Fitting an antibody to the helices and tail of an archaeal DUF86 protein

A surface that mixes charges, amides and hydrophobic side chains is an awkward thing to bind. Polar groups need new partners when they give up water, while nonpolar ones need a close fit. That is the problem posed by this site on a DUF86 domain-containing protein from Archaea, which spans helices, a short loop and the C-terminal tail. The binder is an antibody Fv, with a heavy and a light chain.

Target sequence: MVRDRIVRTKLQEIKENLTIVKKNLPETYEKFSKMGLVKDGIYKKIEFCIQNVIDICSILNADLELGLPADETAIIENITRHGIIDQNLSEKLKLMKGFRNILVHRYGNIHDKQAFTVINDNLGDFNQFIKEITHFLNENTVV

Starting design: VH: EVQLVESGGGLVKPGGSLKLSCAASGFTLDGGVMSWVRQSPEKRLEWVATIDLEIDVEYYPDSVKGRFTISRDNAKNTLYLQMSSLRSDDTAIYYCTRKVIGEILTEYWGQGTILTVSS VL: DIVVTQSPKFMSTSAGDRVSITCKARQDVYKYLNWYQQKPGQSPKLLIYRASNRLTGVPDRFTGSGSGTDFTLTISSVQSEDVADYFCQQSFRSNKTFGAGTKLELK

A model of the two together, with the target as the first chain:
Amino acid sequence: MVRDRIVRTKLQEIKENLTIVKKNLPETYEKFSKMGLVKDGIYKKIEFCIQNVIDICSILNADLELGLPADETAIIENITRHGIIDQNLSEKLKLMKGFRNILVHRYGNIHDKQAFTVINDNLGDFNQFIKEITHFLNENTVV
Amino acid sequence: EVQLVESGGGLVKPGGSLKLSCAASGFTLDGGVMSWVRQSPEKRLEWVATIDLEIDVEYYPDSVKGRFTISRDNAKNTLYLQMSSLRSDDTAIYYCTRKVIGEILTEYWGQGTILTVSS
Amino acid sequence: DIVVTQSPKFMSTSAGDRVSITCKARQDVYKYLNWYQQKPGQSPKLLIYRASNRLTGVPDRFTGSGSGTDFTLTISSVQSEDVADYFCQQSFRSNKTFGAGTKLELK
């Protein structure tokens, strides 16, 4: 039994925060670097989206009894092994987990040019995650 | 009550095209998963297309990819299967199906429409 | 596409008998294995999803079991209304393939 409502709520939270990020994310790094507090807001919203991705994967691991994962990488790998997300998306989620850890811990200054690139490269990956999880729920779970 | 009624089958020559329809009643085409499944004269079942109506994503097996397209018209409450480059081994009964998951799983099948591909 | 092999192809049995139909997948499909029943002149009907879960209205005498590559549908006491073709279907990664079917008849 999957906690479908909670998973769908977290997917919606990702979607809403990505809409705000996309509305505020400028076309160039040059503009991004000058945004002040808005830049910090974008970082925080991306951090939140990545955490929701990990939380959803953790819920599915537990509710589908996919095994006891040792860490967050194993959570993602179990989801992939069981056909819930594809391998390419799995690899991108593991990289996003690394980026989230940088955003959370704030060790040294964030390298804003690299962060801008990572954010732009991963916006589509969140949408793909939303679609793949939604389809899995629509095919395979009972609320 | 949910009903699925397929239509549009017939006799087509190899290389031809045909569009099947699945008229839906008792629900709207805004959610759930719908599929086309065919059954050969030898009674072999083969899945040929799926659409997830919530996210608007289509899936196909390699045997029909590039030749078949699943689509919908929400105003007519109708699912379609557009078929092209038809071959004799596409001869089958074509069923429209719908999977709905709530507190229980429910799967609906129509009665099917017959496609014959022959010279 | 994942090949699934179903056996036996035909089964002739007496009412009240216990029968088993097997389905073997060529690779691990975990629990993504379904069972369908098709009575003469009717469309297929889903009986069991994710290896062992009966749909509402499916009698208790139908039991699905297995995981990975080996799956079984068991009918614990065959009734006359169970005369049908039975098909397994794997649905791993939203790709679907069916077994060739098993025709169940009563003597």
């Amino acid at each position: 039994m999957v906690r479908d409502r909670i998973v769908r709520t977290k997917l919606q939270e990702i979607k809403e925060n990505l809409t705000i990020v996309k509305k505020n994310l400028p076309e160039t790094y040059e503009k991004f670097s000058k945004m002040g507090l808005v830049k910090d807001g974008i970082y925080k919203k991306i951090e939140f989206c990545i955490q929701n991705v990990i939380d959803i994967c953790s819920i599915l691991n537990a509710d589908l009894e996919l095994g006891l994962p040792a860490d967050e990488t194993a959570i993602i790998e179990n989801i992939t092994r069981h056909g819930i997300i594809d391998q390419n998306l799995s690899e991108k989620l593991k990289l996003m987990k690394g980026f989230r850890n940088i955003l959370v811990h704030r060790y040294g200054n964030i390298h804003d040019k690299q962060a801008f690139t990572v954010i732009n490269d991963n916006l589509g990956d969140f949408n793909q995650f939303i679609k793949e999880i939604t389809h899995f729920l629509n095919e395979n779970t009972v609320v | 009550e949910v009903q699925l009624v397929e239509s549009g089958g017939g006799l087509v020559k190899p290389g031809g095209s045909l569009k099947l329809s699945c008229a839906a009643s008792g629900f709207t085409l805004d959610g759930g998963v719908m599929s086309w499944v065919r059954q050969s004269p030898e009674k072999r079942l083969e899945w040929v297309a799926t659409i997830d109506l919530e996210i608007d994503v289509e899936y196909y097996p390699d045997s029909v990819k590039g030749r078949f397209t699943i689509s919908r018209d929400n105003a007519k409450n109708t699912l379609y299967l557009q078929m092209s480059s038809l071959r004799s081994d596409d001869t089958a009964i074509y069923y429209c199906t719908r999977k709905v998951i709530g507190e229980i799983l429910t799967e609906y099948w129509g009665q099917g429409t017959i496609l014959t591909v022959s010279s | 596409d994942i090949v699934v092999t179903q056996s036996p192809k035909f089964m002739s049995t007496s009412a009240g008998d216990r029968v088993s139909i097997t389905c073997k997948a060529r690779q691990d499909v975990y629990k993504y294995l379904n069972w369908y029943q098709q009575k003469p002149g009717q469309s297929p009907k889903l009986l069991i999803y994710r290896a062992s879960n009966r749909l509402t209205g499916v009698p208790d005498r139908f039991t699905g079991s297995g995981s990975g590559t080996d799956f079984t549908l068991t009918i614990s006491s065959v009734q006359s209304e169970d005369v049908a073709d039975y098909f397994c279907q794997q649905s791993f990664r939203s790709n679907k393939t069916f077994g060739a079917g098993t025709k169940l008849e009563l003597k």

Every structure and outcome here is computed, and no binding has been measured. Residues are numbered sequentially along each chain, without an antibody numbering scheme. Each variant makes one swap in the reference, the best design up to that point, and is compared with it.

The first variant changes heavy isoleucine 55 to tyrosine in CDR-H2, where the isoleucine rests against the target's Lys131, Thr134 and His135. It ranks lower. The pose shifts, and the tyrosine lies against target Arg8, Leu11, Gln12 and Thr134, with hydrogen bonds involving the Arg8 backbone and Lys15. Heavy Asp52 loses target His135, and heavy Val33 loses target Glu139. The ring may cost more in displaced neighbors than it gains.

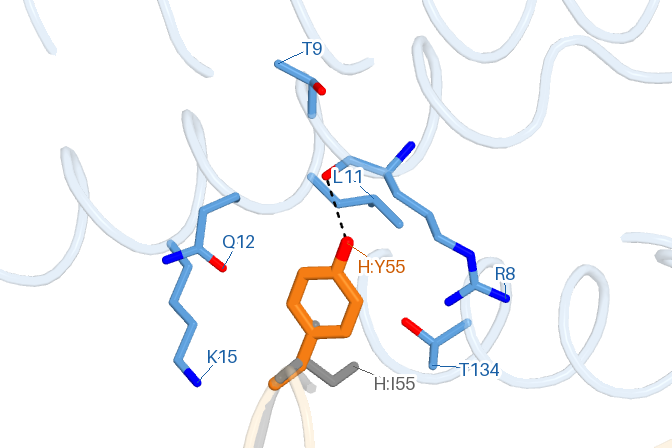
Heavy isoleucine 55 to tyrosine near target Arg8, Leu11, Gln12 and Thr134, overlaid on the new pose, with the old side chain gray, the new one orange and target residues blue. The close-ups each come from a single predicted structure, whose polar contacts are dashed; the discussion ignores those that don't recur across predictions.

In CDR-L1, light tyrosine 30 to glutamine replaces a ring that touches target Arg81 and His82 and hydrogen bonds to the Arg81 backbone. The swap is predicted to be severely damaging, and no reliable binding pose emerges. Glutamine may lack the reach to hold this edge of the site, though without a pose that is a guess.

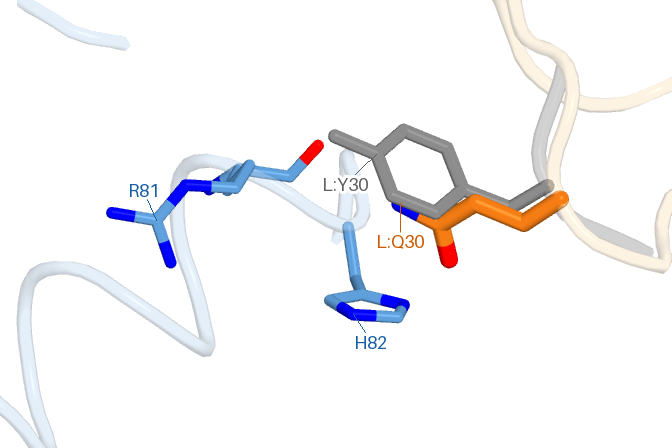
Light tyrosine 30 to glutamine, laid onto the reference pose beside target Arg81 and His82.

Heavy lysine 99 to leucine alters a CDR-H3 residue that lies against target Glu139 and forms a salt bridge with it. Predicted binding is sharply reduced, and the antibody cannot be placed with confidence. Leucine has nothing to offer a carboxylate, so the likely cost is an acidic group left short of a partner.

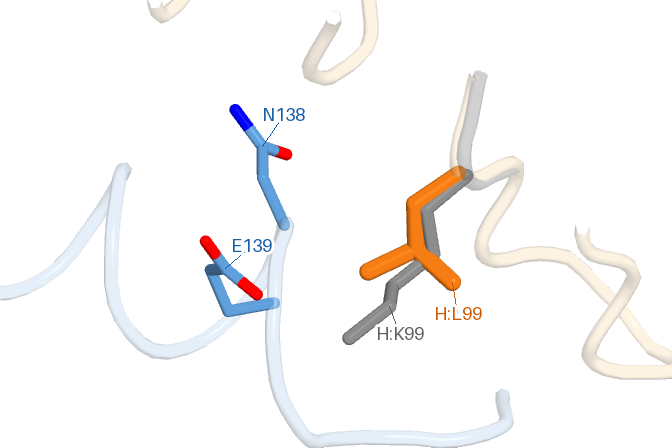
Heavy lysine 99 to leucine, superimposed on the reference pose near target Asn138 and Glu139.

Light tyrosine 49 to isoleucine is a framework swap, at a residue that only grazes target Val142. The variant underperforms in silico. Isoleucine does pack against Val142, but heavy Asp52 loses its packing on target Asn138, and light Arg93 its hydrogen bond to the target Thr80 backbone. Perhaps the tyrosine supports the surrounding loops.

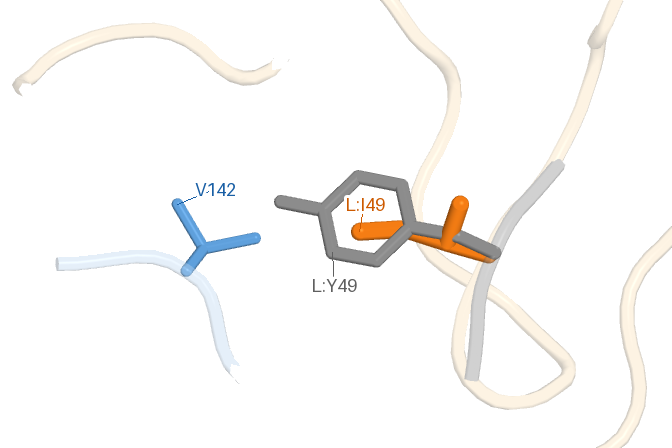
Light tyrosine 49 to isoleucine beside target Val142, overlaid on the new pose.

Heavy isoleucine 101 to valine trims a CDR-H3 side chain that lies along the target's tail from Asn138 to Val142. This is predicted to be tolerated, with no clear gain, so the reference stands. Valine keeps all of those neighbors except Asn140, suggesting that a smaller aliphatic group covers the tail well enough.

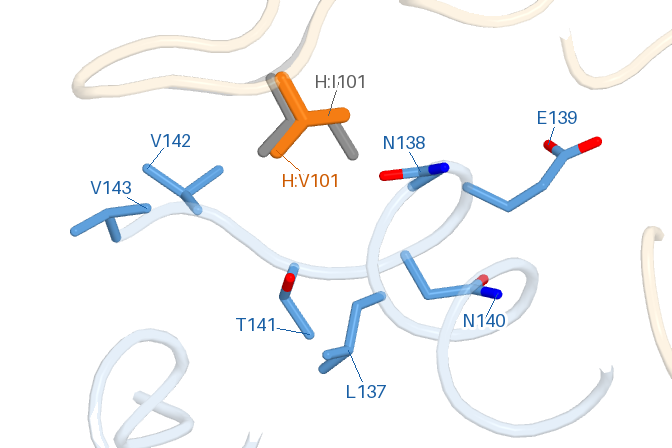
Heavy isoleucine 101 to valine alongside target Leu137 through Val143.

In CDR-L2, light arginine 50 to glutamine changes a residue that hydrogen bonds to the backbone of target Asn140. The swap is predicted to destabilize the complex. Glutamine makes the same bond, while light Arg93 loses its link to the target Thr80 backbone. The local contact does not explain the drop, though arginine's charge or length may matter.

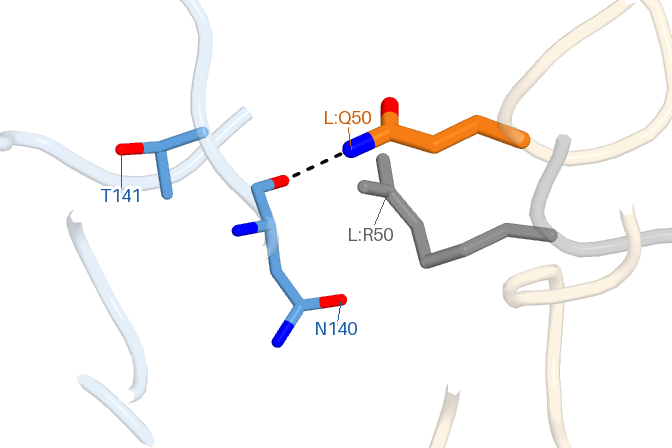
Light arginine 50 to glutamine near target Asn140 and Thr141.

Heavy isoleucine 101 to tyrosine puts an aromatic ring in place of the side chain covering target Asn138 to Val142. It ranks lower. Tyrosine retains that packing and adds a hydrogen bond to the Glu139 backbone, and light Tyr30 gains contacts too. However, heavy Val33 and Asp52 lose packing, and heavy Glu54 loses its salt bridge to target Arg8. The bulkier group probably disturbs how the heavy chain sits.

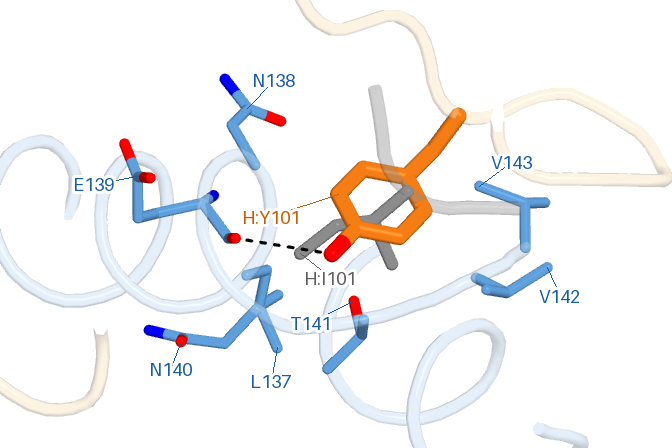
Heavy isoleucine 101 to tyrosine with the target's Leu137 through Val143.

Heavy aspartate 52 to tyrosine replaces a CDR-H2 residue that nestles against target His135 and Asn138 and hydrogen bonds to both. Predicted binding is greatly reduced, with no trustworthy pose. A large ring probably cannot fit where the short carboxylate sits, nor reproduce its bonds.

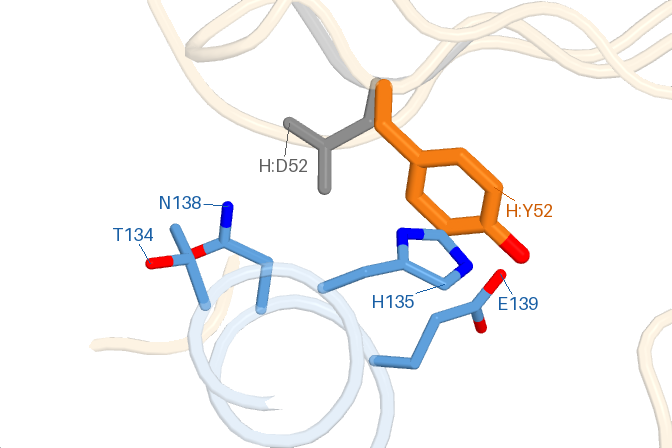
Heavy aspartate 52 to tyrosine, placed on the reference pose among target Thr134, His135, Asn138 and Glu139.

Heavy glycine 102 to serine adds a side chain in CDR-H3, where the glycine's backbone hydrogen bonds to that of target Val143. Predicted binding is essentially unchanged, and the swap is not kept. Serine preserves the bond, as makes sense for a contact that uses only main-chain atoms.

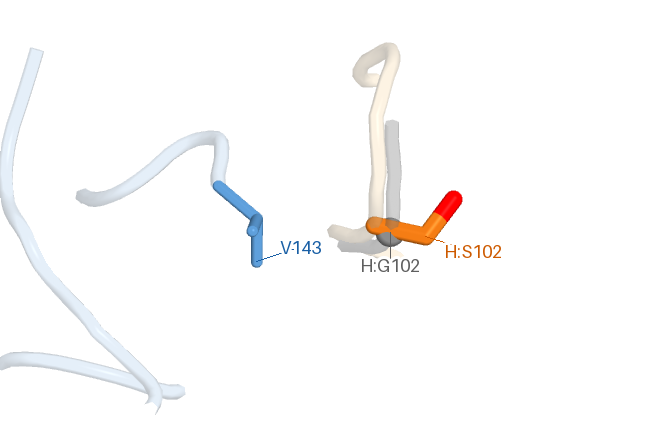
Heavy glycine 102 to serine next to target Val143.

Heavy glutamate 54 to glutamine removes a charge from CDR-H2. The glutamate forms a salt bridge with target Arg8, touches Thr134 and hydrogen bonds to Asn138. The variant outperforms in silico and becomes the reference. The pose shifts, leaving glutamine resting on Arg8 while heavy Asp52 takes over the salt bridge and packs on Thr134, giving up His135. The backbone of heavy Ile55 now hydrogen bonds to target Lys15. One plausible reading is that Arg8 needs only one acidic partner, and that neutralizing the other lets the loop settle differently.

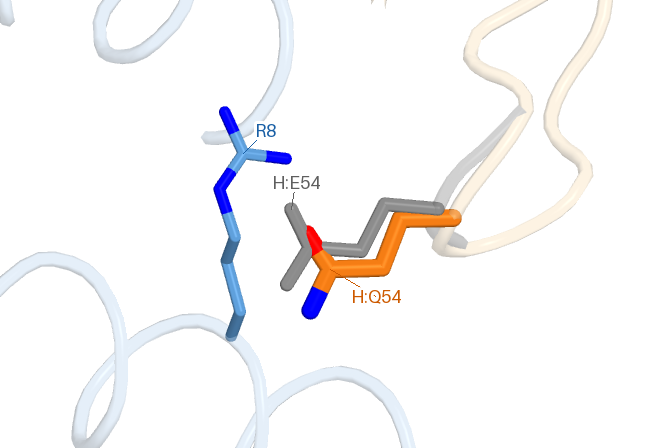
Heavy glutamate 54 to glutamine beside target Arg8, overlaid on the new pose.

Further along that loop, heavy valine 57 to glutamine changes a side chain seated against target Lys131 and Thr134. This is predicted to be damaging. Glutamine keeps only the Lys131 contact, heavy Lys65 comes close to that like charge, and hydrogen bonds from heavy Glu58, heavy Gly102 and light Tyr30 disappear. A compact nonpolar group seems better suited to the lysine's carbon chain and the threonine's methyl.

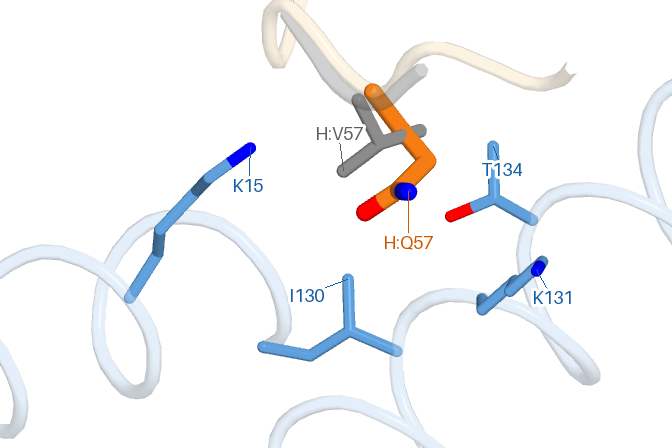
Heavy valine 57 to glutamine near target Lys15, Ile130, Lys131 and Thr134.

Light arginine 50 to asparagine shortens a residue that, in the current pose, hydrogen bonds to the backbone of target Glu139. Predicted binding is reduced. Asparagine merely brushes Glu139 and Asn140, and light Arg93 loses contact with target Ile85. Since glutamine also falls short here, the position appears to favor a long, positively charged side chain.

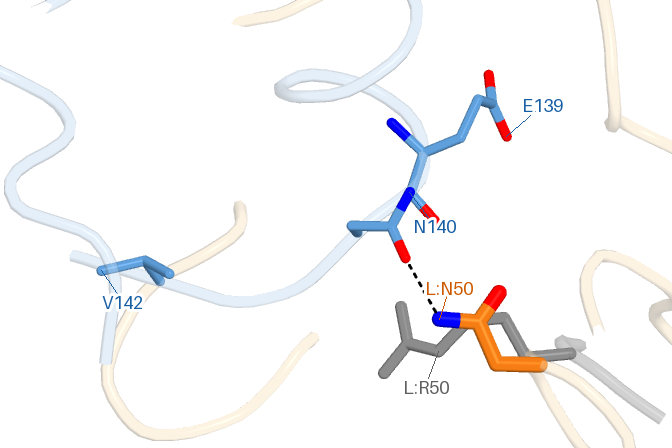
Light arginine 50 to asparagine near target Glu139, Asn140 and Val142.

Heavy isoleucine 101 to leucine rearranges the branching of a side chain that now touches target Thr141 and Val142. The variant ranks about level with the reference and is not adopted. Leucine contacts Asn138 and Thr141 instead, and the backbone bond between heavy Gly102 and target Val143 goes. As with valine, the exact aliphatic shape seems to matter little.

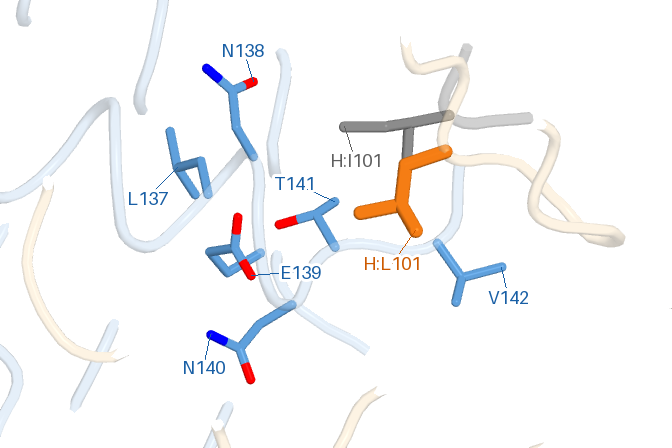
Heavy isoleucine 101 to leucine along target Leu137 through Val142.

Light tyrosine 30 to arginine replaces a ring that now packs on target His82 and Gly83 while bonding to the Arg81 backbone. The swap is predicted to be advantageous and joins heavy Gln54 in the reference. Arginine keeps the hydrogen bond but not the packing, and the heavy Gly102 bond to target Val143 and the light Arg93 contact with target Ile85 are lost. These contacts do not explain the gain. Arginine may reach the backbone carbonyl better than glutamine could, though glutamine was tried in the starting design.

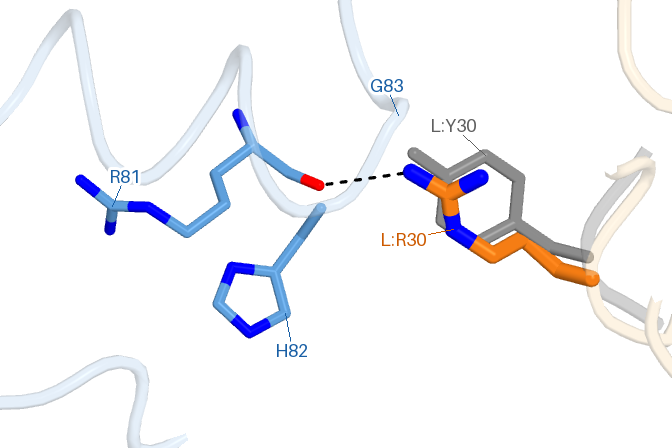
Light tyrosine 30 to arginine beside target Arg81, His82 and Gly83.

Heavy leucine 105 to aspartate puts a charge on a CDR-H3 residue that leans on target Val142. It is predicted to be tolerated, leaving the reference as it is. Aspartate makes no consistent contact with the target, while heavy Ile55 picks up target Leu11. This patch of the tail probably contributes little.

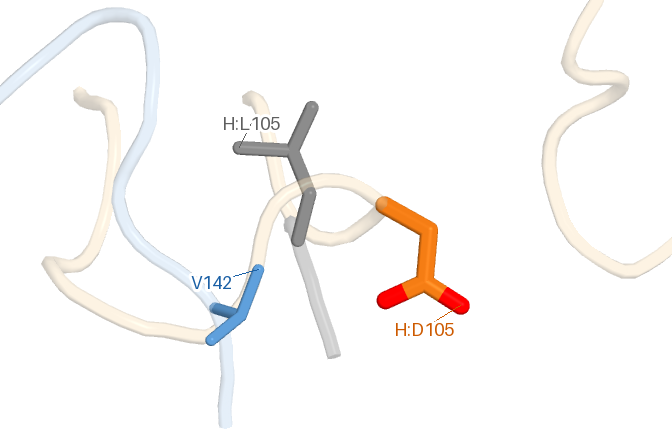
Heavy leucine 105 to aspartate near target Val142.

Heavy isoleucine 55 to leucine changes a residue that now packs on target Arg8 and bonds through its backbone to Lys15. The swap is predicted to stabilize the complex and is kept. Leucine retains both contacts and spreads onto target Leu11, Gln12 and Thr134. Heavy Gln54 gains a hydrogen bond to Arg8, although heavy Asp56 and Glu58 lose backbone bonds. Tyrosine reached the same patch in the starting design and ranked lower, so coverage alone is not the explanation. Leucine's smaller size may help, as may having Gln54 next door.

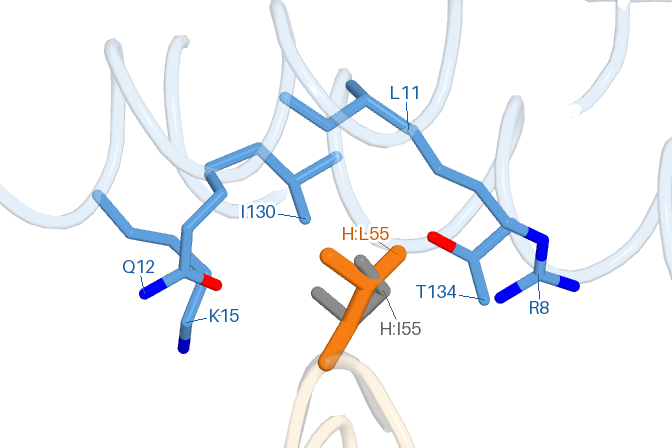
Heavy isoleucine 55 to leucine among target Arg8, Leu11, Gln12, Lys15, Ile130 and Thr134.

The best design therefore carries heavy glutamate 54 to glutamine, light tyrosine 30 to arginine and heavy isoleucine 55 to leucine. It ranks far higher than the start in silico, and its interface is predicted with confidence.

Final design: VH: EVQLVESGGGLVKPGGSLKLSCAASGFTLDGGVMSWVRQSPEKRLEWVATIDLQLDVEYYPDSVKGRFTISRDNAKNTLYLQMSSLRSDDTAIYYCTRKVIGEILTEYWGQGTILTVSS VL: DIVVTQSPKFMSTSAGDRVSITCKARQDVRKYLNWYQQKPGQSPKLLIYRASNRLTGVPDRFTGSGSGTDFTLTISSVQSEDVADYFCQQSFRSNKTFGAGTKLELK

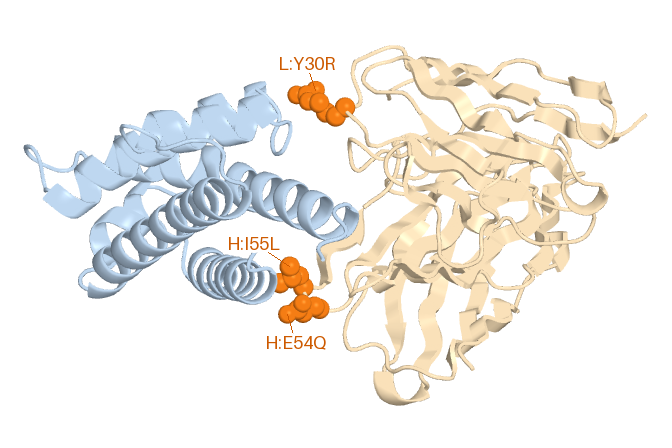
The whole final complex, with the target pale blue, the binder pale orange and the side chains that differ from the start as orange spheres.

On the heavy chain, the predictions favor a short acid at position 52, serving target Arg8 and Asn138, with neutral glutamine beside it at 54. They favor leucine at 55 against target Arg8, Leu11, Gln12 and Thr134, compact valine at 57 against Lys131 and Thr134, and lysine at 99 to pair with Glu139. Position 101 accepts valine, isoleucine or leucine along the tail, while 102 and 105 tolerate the swaps tried.

On the light chain, the predictions favor arginines at 30 and 50, reaching the backbones of target Arg81 and Glu139, and tyrosine at 49. Heavy Tyr59, light Tyr32 and light residues 91 to 94 complete the modelled interface, largely around target Gly83, His135 and Asn140, but remain untested. The changes to avoid are tyrosine at heavy 52, 55 or 101, a nonpolar replacement for heavy Lys99, and amides at heavy 57 or light 30 and 50. An added contact is not enough on this target, and each swap has to be judged by what the rest of the predicted interface gives up.